# Nanobody mutations against a YdhG-like domain-containing protein

This site on a YdhG-like domain-containing protein poses a mixed chemical problem. Its helices set acidic side chains among small nonpolar ones, while a neighbouring loop and strand present polar backbone groups. A binder has to cover the nonpolar surface while compensating the polar groups for the water it displaces.

Target sequence: MTTVADYVASLQPPLRQLAEQLCALVDDALPEATGALWHGHPTWSLGERPGRRPVCLVKAHTSSVTFGLWRGKEVSDGSGRLRAGSRAMASVKLGDTSDLDHTLFTDWLRQAYSLEAK

Starting nanobody sequence: QLQLVETGGGLVKPGGSLRLSCVVSGFSVSKYRMAWVRQAPGKELEWVSSIMSRSGFIYYEDSVKGRFTISTDNAKNTLYLQMSSLKPEDTAVYYCARVSGGIHPPDASYDHWGQGTQVTVSS

A model of the two together, with the target as the first chain:
Amino acid sequence: MTTVADYVASLQPPLRQLAEQLCALVDDALPEATGALWHGHPTWSLGERPGRRPVCLVKAHTSSVTFGLWRGKEVSDGSGRLRAGSRAMASVKLGDTSDLDHTLFTDWLRQAYSLEAK
Amino acid sequence: QLQLVETGGGLVKPGGSLRLSCVVSGFSVSKYRMAWVRQAPGKELEWVSSIMSRSGFIYYEDSVKGRFTISTDNAKNTLYLQMSSLKPEDTAVYYCARVSGGIHPPDASYDHWGQGTQVTVSS
């Protein structure tokens, strides 16, 4: 398994479609970042290697996909969907494609990029 | 300024092959989702294939799957469409385009286009 696409293809069908659409959304929102596998899941990073200056991750679990932002606690989120995690991280757990919000997630990603790029 | 320039079109008999090229300047093909879109005479635009080479995502419209192969040469900043087993139904102007959102129709949108190259499949 070497690419983000390989990771997504390995998922069971309900989560495969969700992860596919989410990864495409991230690719579209972050042309400045490189999407690659880091610690076994998709990670978008600004540095020269996966995990250097990371912006966000996508990680599939048994019945859901986690969309996480490394600087997520500093992201303005009027929707209340981001849940604070450890350190500076915040994330949202997604069950299917109806949980995607292209405009909202793009706004989160652009803020997270700006925080990491400074 | 962004430019996308398609070449490689022509007249070919059914069952034949062609390779289309799209030379890109002004941005890196490796950083954006790129697509081939075609328009047959009197028809609407039809998405054919797309690639996000950095992430490894490659997609094909059902009617071309197994016959067409999309690829990039990042060193030459060029997108390709290798077409084989061509049918009269493949006759169209083929455009290279940069995807601005979405994976494929109906969700895909495009912000930069080439001028197109004519492919004609006729006995």
């Amino acid at each position: 398994m070497t690419t983000v696409a390989d990771y997504v293809a390995s998922l069971q069908p309900p989560l495969r479609q969700l992860a596919e659409q989410l990864c495409a959304l991230v690719d579209d929102a972050l042309p400045e970042a490189t999407g690659a596998l880091w610690h076994g899941h998709p990670t978008w990073s600004l540095g020269e290697r996966p995990g250097r200056r990371p912006v966000c991750l996508v990680k599939a679990h048994t019945s859901s996909v986690t969309f996480g932002l490394w600087r997520g606690k500093e992201v303005s989120d009027g929707s209340g969907r981001l849940r604070a995690g450890s350190r500076a991280m915040a994330s949202v757990k997604l069950g299917d494609t109806s949980d995607l919000d292209h405009t909202l997630f793009t706004d989160w990603l652009r803020q997270a990029y700006s925080l990491e790029a400074k | 300024q962004l430019q996308l320039v398609e070449t490689g079109g022509g007249l070919v008999k059914p069952g034949g092959s062609l390779r289309l090229s799209c030379v890109v300047s002004g941005f890196s093909v490796s950083k954006y989702r790129m697509a081939w879109v075609r328009q047959a005479p009197g028809k609407e635009l039809e998405w054919v294939s797309s690639i996000m080479s950095r992430s490894g995502f490659i997609y094909y419209e059902d009617s071309v799957k197994g016959r067409f192969t999309i690829s990039t040469d990042n060193a030459k900043n060029t997108l390709y469409l290798q077409m084989s087993s061509l049918k009269p139904e493949d006759t169209a102007v083929y455009y290279c385009a940069r995807v601005s959102g979405g994976i494929h129709p109906p969700d895909a949108s495009y912000d930069h286009w080439g001028q197109g190259t004519q492919v004609t499949v006729s006995s």

All structures here are computer models, and each effect on binding is predicted from them rather than measured. Residues are numbered sequentially along each chain, not by an antibody scheme. Every mutation is in the nanobody, and each mutant is built on and compared with the running best, initially the starting design.

## 1. What does R33Y do in CDR1?

Prediction: R33Y greatly weakens binding. In the starting design, R33 rests against target A24 and forms a salt bridge with target D28. The mutant has no reliable modelled pose, but losing a positive charge beside an acidic patch is a likely cause.

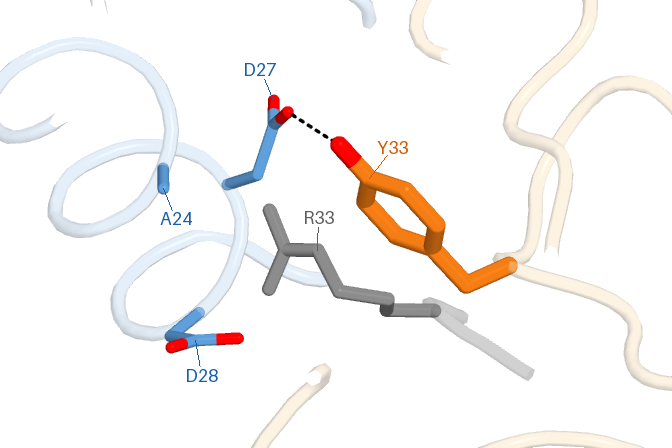
R33Y is shown with target A24, D27 and D28, with the old side chain gray, the new one orange and the target residues blue. Here and below, any dashes link polar atoms that lie close in one sampled model; a bond that most other predictions lack is treated as absent in the text.

## 2. How does Y32I affect binding?

Prediction: Y32I is expected to weaken binding sharply. This CDR1 tyrosine lies against target P31, and aromatic faces often pair well with proline rings. Branched isoleucine may be a poor substitute for that flat surface, although its own placement is uncertain.

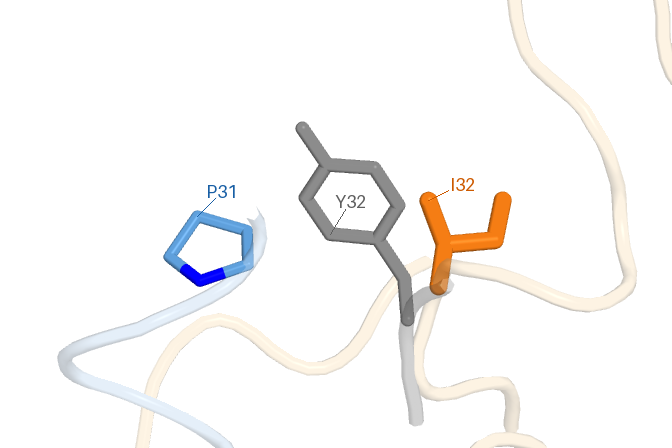
Y32I is shown beside target P31, with the mutant laid onto the earlier design's pose.

## 3. What follows from M52K in CDR2?

Prediction: M52K makes modelled binding much weaker. Methionine sits against target D27, so lysine might seem a natural partner, yet no convincing pose emerges. Perhaps the charged tip gives up water without reaching a good salt-bridge geometry.

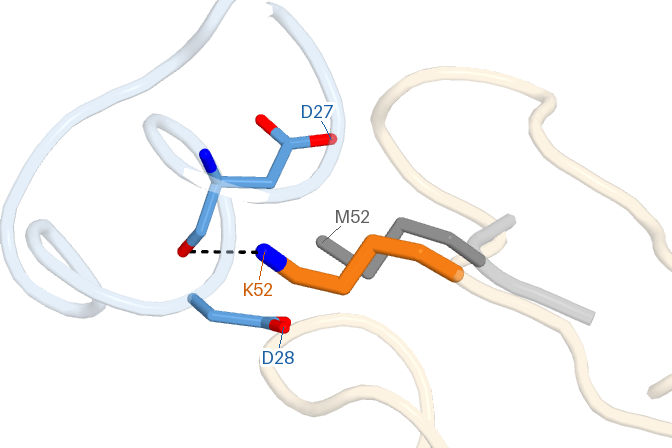
M52K is shown with target D27 and D28.

## 4. What happens with G56R?

Prediction: G56R weakens binding. This CDR2 glycine only grazes target A5, and the arginine mutant cannot be placed with confidence. So slight a contact does not explain the loss.

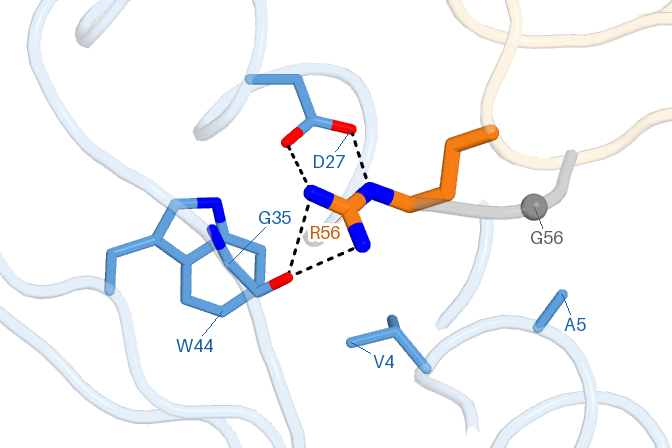
G56R is shown with target V4, A5, D27, G35 and W44.

## 5. How does G56L compare?

Prediction: G56L weakens binding greatly, again without a dependable pose. Both a charged and a nonpolar replacement fare poorly near target A5, suggesting that the loop needs glycine's small size or backbone freedom.

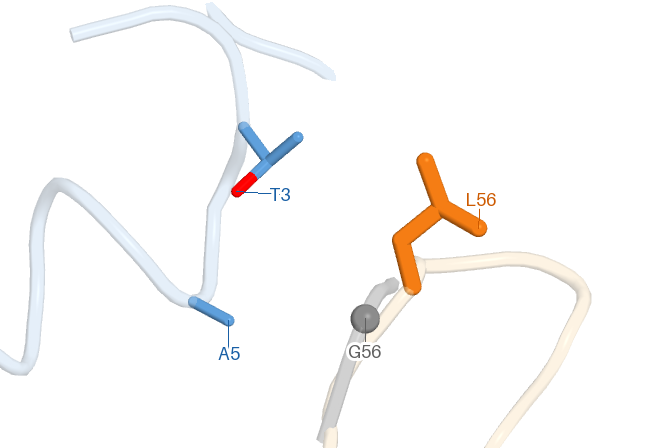
G56L is shown with target T3 and A5.

## 6. What does G102D do in CDR3?

Prediction: With G102D, computed binding is far weaker. The glycine backbone hydrogen-bonds to target D28. The mutant's arrangement is unresolved, but aspartate would plausibly crowd this approach and bring like charges together.

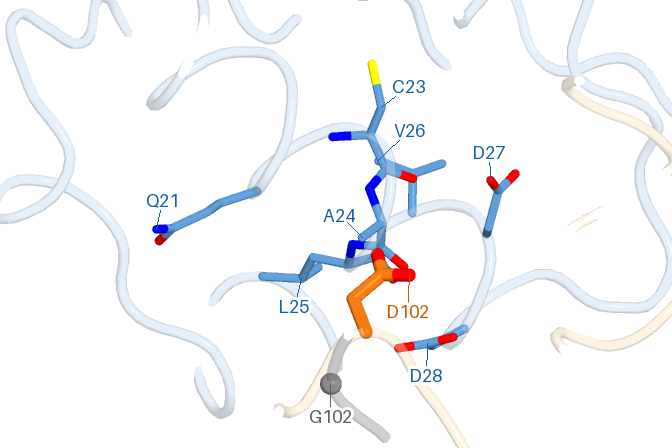
G102D is laid onto the earlier design's pose, with target Q21, C23, A24, L25, V26, D27 and D28.

## 7. What is the effect of I103N?

Prediction: I103N substantially weakens binding. This CDR3 isoleucine nestles against target E20 and A24, whereas the mutant has no trustworthy pose. A polar amide probably suits the alanine methyl and the glutamate's carbon stem less well.

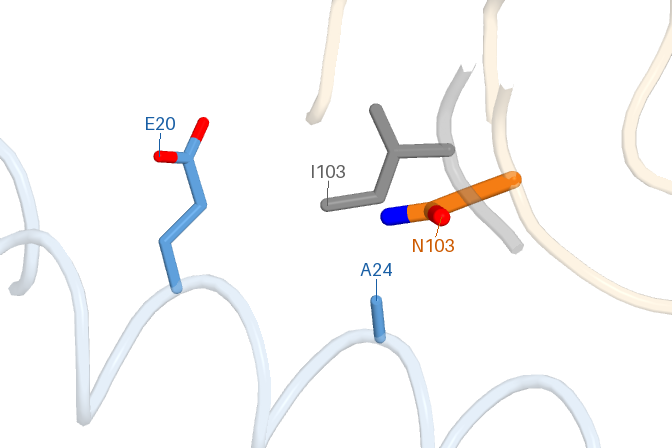
I103N is shown with target E20 and A24.

## 8. How does Y59F fare?

Prediction: Y59F is expected to weaken binding greatly. In CDR2, Y59 both leans on target E20 and hydrogen-bonds to it. Phenylalanine keeps the ring but lacks the hydroxyl, which points to that bond as important, though the mutant's contacts are uncertain.

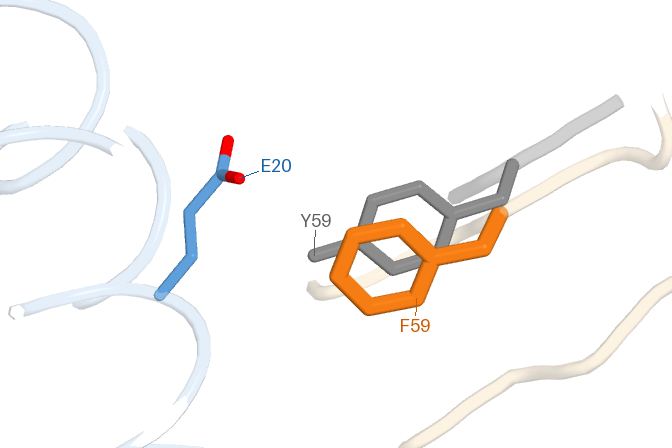
Y59F is shown beside target E20.

## 9. What happens with R54N?

Prediction: R54N greatly strengthens binding and becomes the running best. The CDR2 arginine hydrogen-bonds to the backbone of target A33 and to target T34, which it also lies against. Asparagine only brushes target A33, T34 and G35, so the contacts do not explain the gain. One possibility is that fitting a long, charged side chain here costs more than its bonds repay.

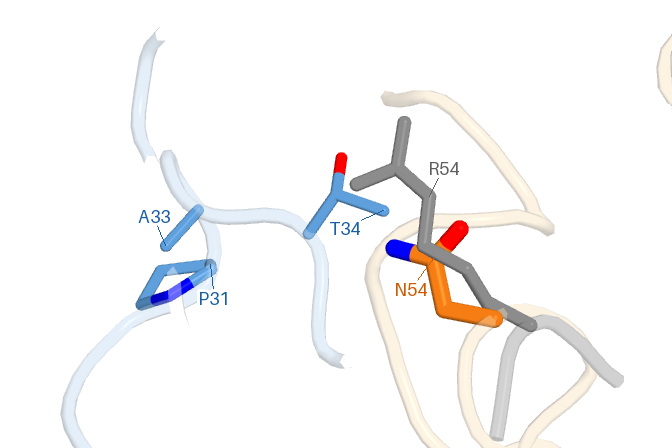
R54N is shown with target P31, A33 and T34.

## 10. What does Y59K do?

Prediction: Y59K leaves modelled binding much weaker than in the running best, which now carries N54. Lysine could in principle pair with target E20, but no credible pose supports this. Together with Y59F, the result suggests that this spot favors a ring and a hydroxyl in combination.

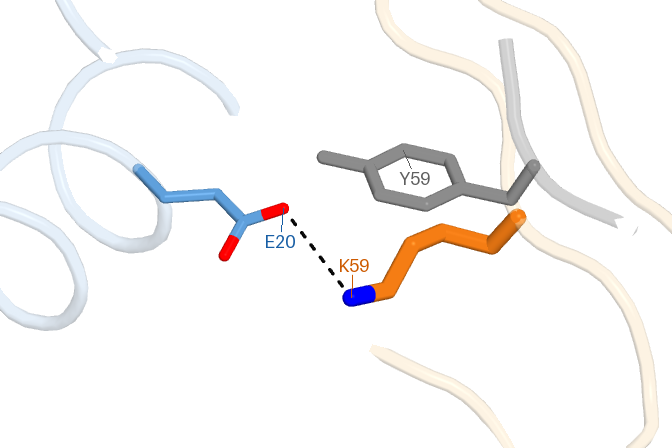
Y59K is shown beside target E20.

## 11. How does S55T affect binding?

Prediction: S55T strengthens binding and is carried forward with R54N. Threonine keeps both of this CDR2 serine's interactions, a backbone-to-backbone hydrogen bond with target A5 and a hydrogen bond to target D27. It also fits against target V4, D27, G35 and W44, while binder N54 gains hydrogen bonds to the backbone of target A33 and G35. The added methyl probably fills a small hollow and settles the loop.

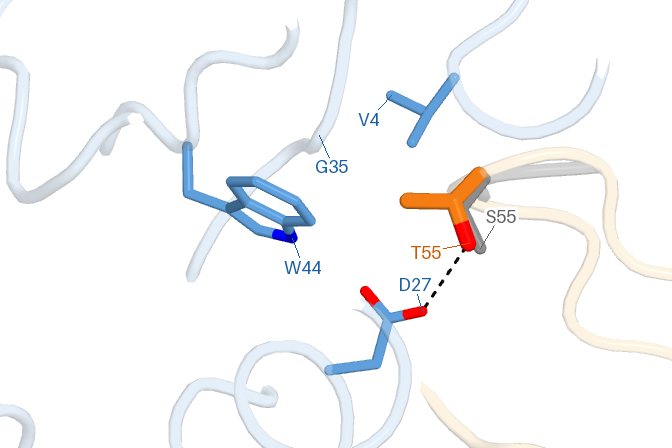
S55T is shown with target V4, D27, G35 and W44.

## 12. What follows from T55H?

Prediction: T55H weakens binding severely. The mutant cannot be positioned reliably, and histidine's ring is probably too large for the space threonine occupies among target V4, D27, G35 and W44.

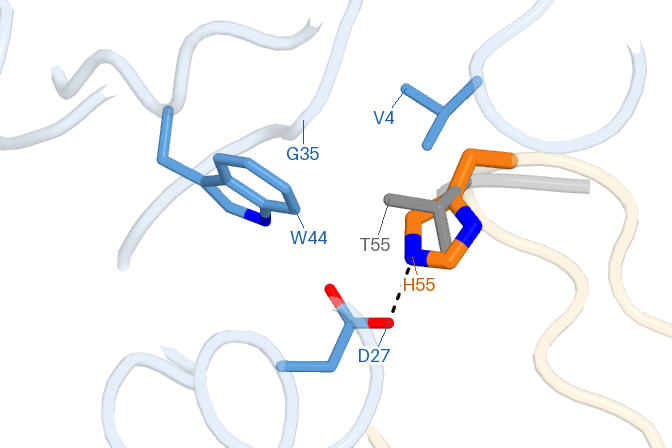
T55H is shown with target V4, D27, G35 and W44.

## 13. What is the effect of K31R in CDR1?

Prediction: K31R is expected to strengthen binding, and it joins R54N and S55T in the running best. Lysine only skims target P31, A33 and T34, whereas arginine hydrogen-bonds to the backbone of target A33 and to target T34. The charge is unchanged, so the gain likely comes from arginine's reach and its spread of hydrogen-bond donors. Binder R54 has these same partners in the starting design, suggesting that it matters which position supplies a bond.

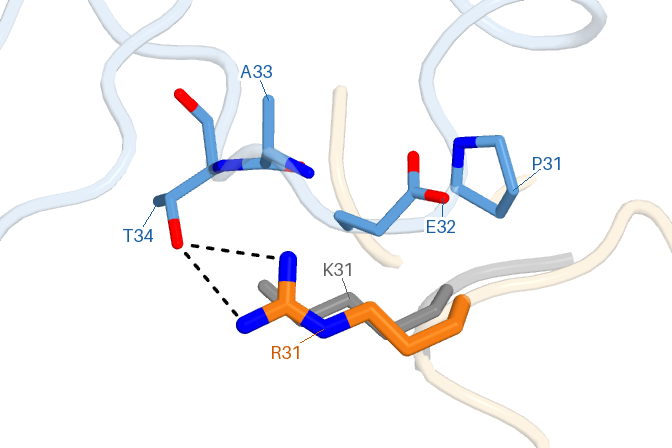
K31R is shown with target P31, E32, A33 and T34.

## 14. How does T55N fare?

Prediction: With T55N, computed binding weakens. Asparagine retains the hydrogen bonds to target A5 and D27 and still meets target V4, but loses the close fit against target D27, G35 and W44. Binder N54 also loses its bonds to the target backbone, although the backbone of binder G102 regains one to target D28. Threonine's compact, branched shape appears to support its neighbour as well as its own contacts.

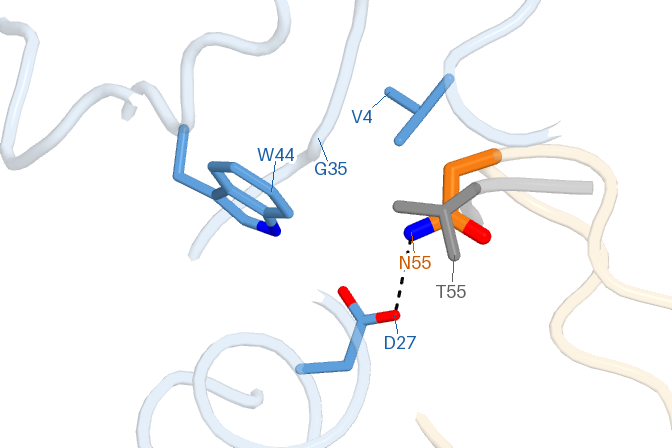
T55N is shown with target V4, D27, G35 and W44.

## 15. What does N54S do?

Prediction: N54S weakens binding. In the running best, N54 hydrogen-bonds to the backbone of target A33 and G35 and rests on target T34. Serine makes only a glancing contact with target G35, and a regained bond from binder G102 to target D28 does not offset the loss. Serine may be too short here and arginine too long.

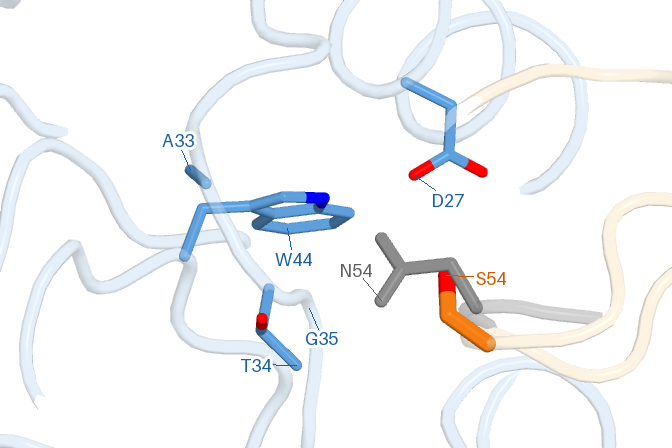
N54S is shown with target D27, A33, T34, G35 and W44.

## 16. What happens with R31Q?

Prediction: R31Q makes modelled binding far weaker. Glutamine settles against target P31 and lacks arginine's hydrogen bonds to target A33 and T34. That loss is a likely cause, and again the return of the bond between binder G102 and target D28 does not compensate.

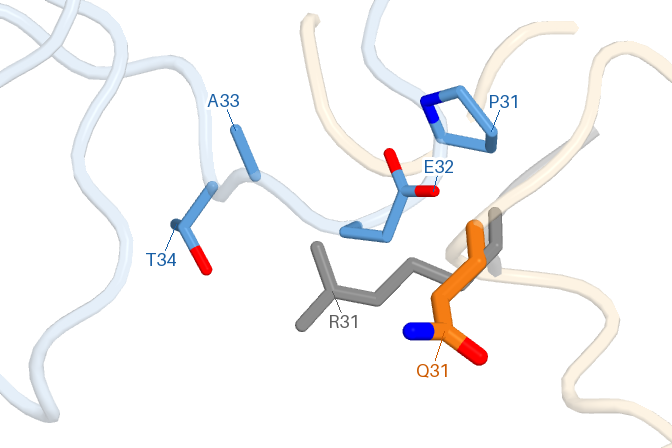
R31Q is shown with target P31, E32, A33 and T34.

## 17. How does R31H compare?

Prediction: R31H leaves binding about the same, so the running best keeps R31. Histidine gives up the bond to target T34 but hydrogen-bonds to the backbone of target P31 and A33. Since histidine is usually neutral, reaching the target backbone seems to matter more than charge: arginine and histidine both bond to it, while lysine and glutamine do not.

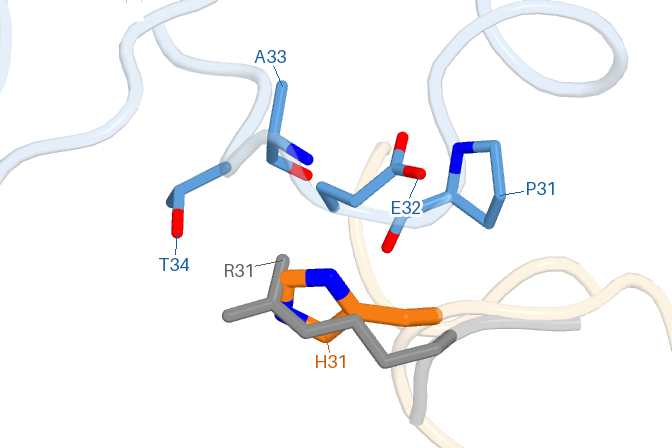
R31H is shown with target P31, E32, A33 and T34.

## What this target wants from a binder

The best design overall carries K31R, R54N and S55T. It is predicted to bind far more strongly than the starting design, and its interface is modelled with confidence.

Final nanobody sequence: QLQLVETGGGLVKPGGSLRLSCVVSGFSVSRYRMAWVRQAPGKELEWVSSIMSNTGFIYYEDSVKGRFTISTDNAKNTLYLQMSSLKPEDTAVYYCARVSGGIHPPDASYDHWGQGTQVTVSS

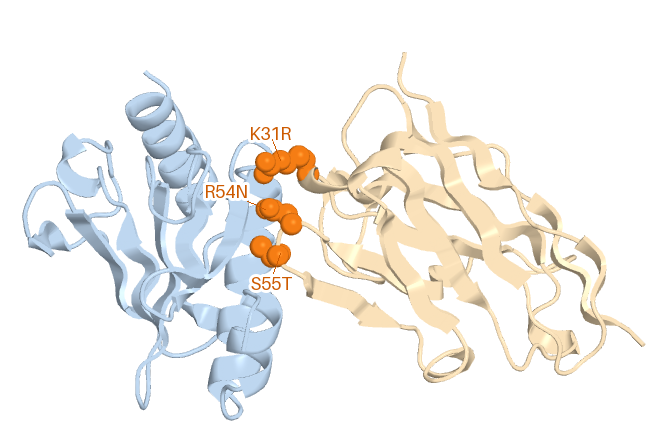
The final complex is shown with the target pale blue, the binder pale orange and the side chains that differ from the start as orange spheres.

Along the target's loop and strand, the predictions favor side chains that hydrogen-bond to backbone: arginine or histidine at binder position 31, and asparagine at 54. Beside them, they favor an aromatic Y32 against target P31, and threonine at 55, which bonds to target D27 while fitting against target V4 and W44.

On the helices, the predictions favor a positive R33, which forms salt bridges with target D27 and D28 in the final model, and the ring and hydroxyl of Y59 at target E20. Nonpolar binder residues complete the surface, with M52 on target D27 and I103 on target E20 and A24. Binder F57 covers target V4, A5, V8 and C23, though no mutant tests its contribution.

The predictions favor keeping glycine at binder positions 56 and 102, and avoiding bulk at 54 and 55 or a polar amide at 103. They also argue against adding lysine merely because an acid is near, as at 52 and 59. At this site, predicted binding appears to depend on shape and hydrogen-bond placement at least as much as on charge.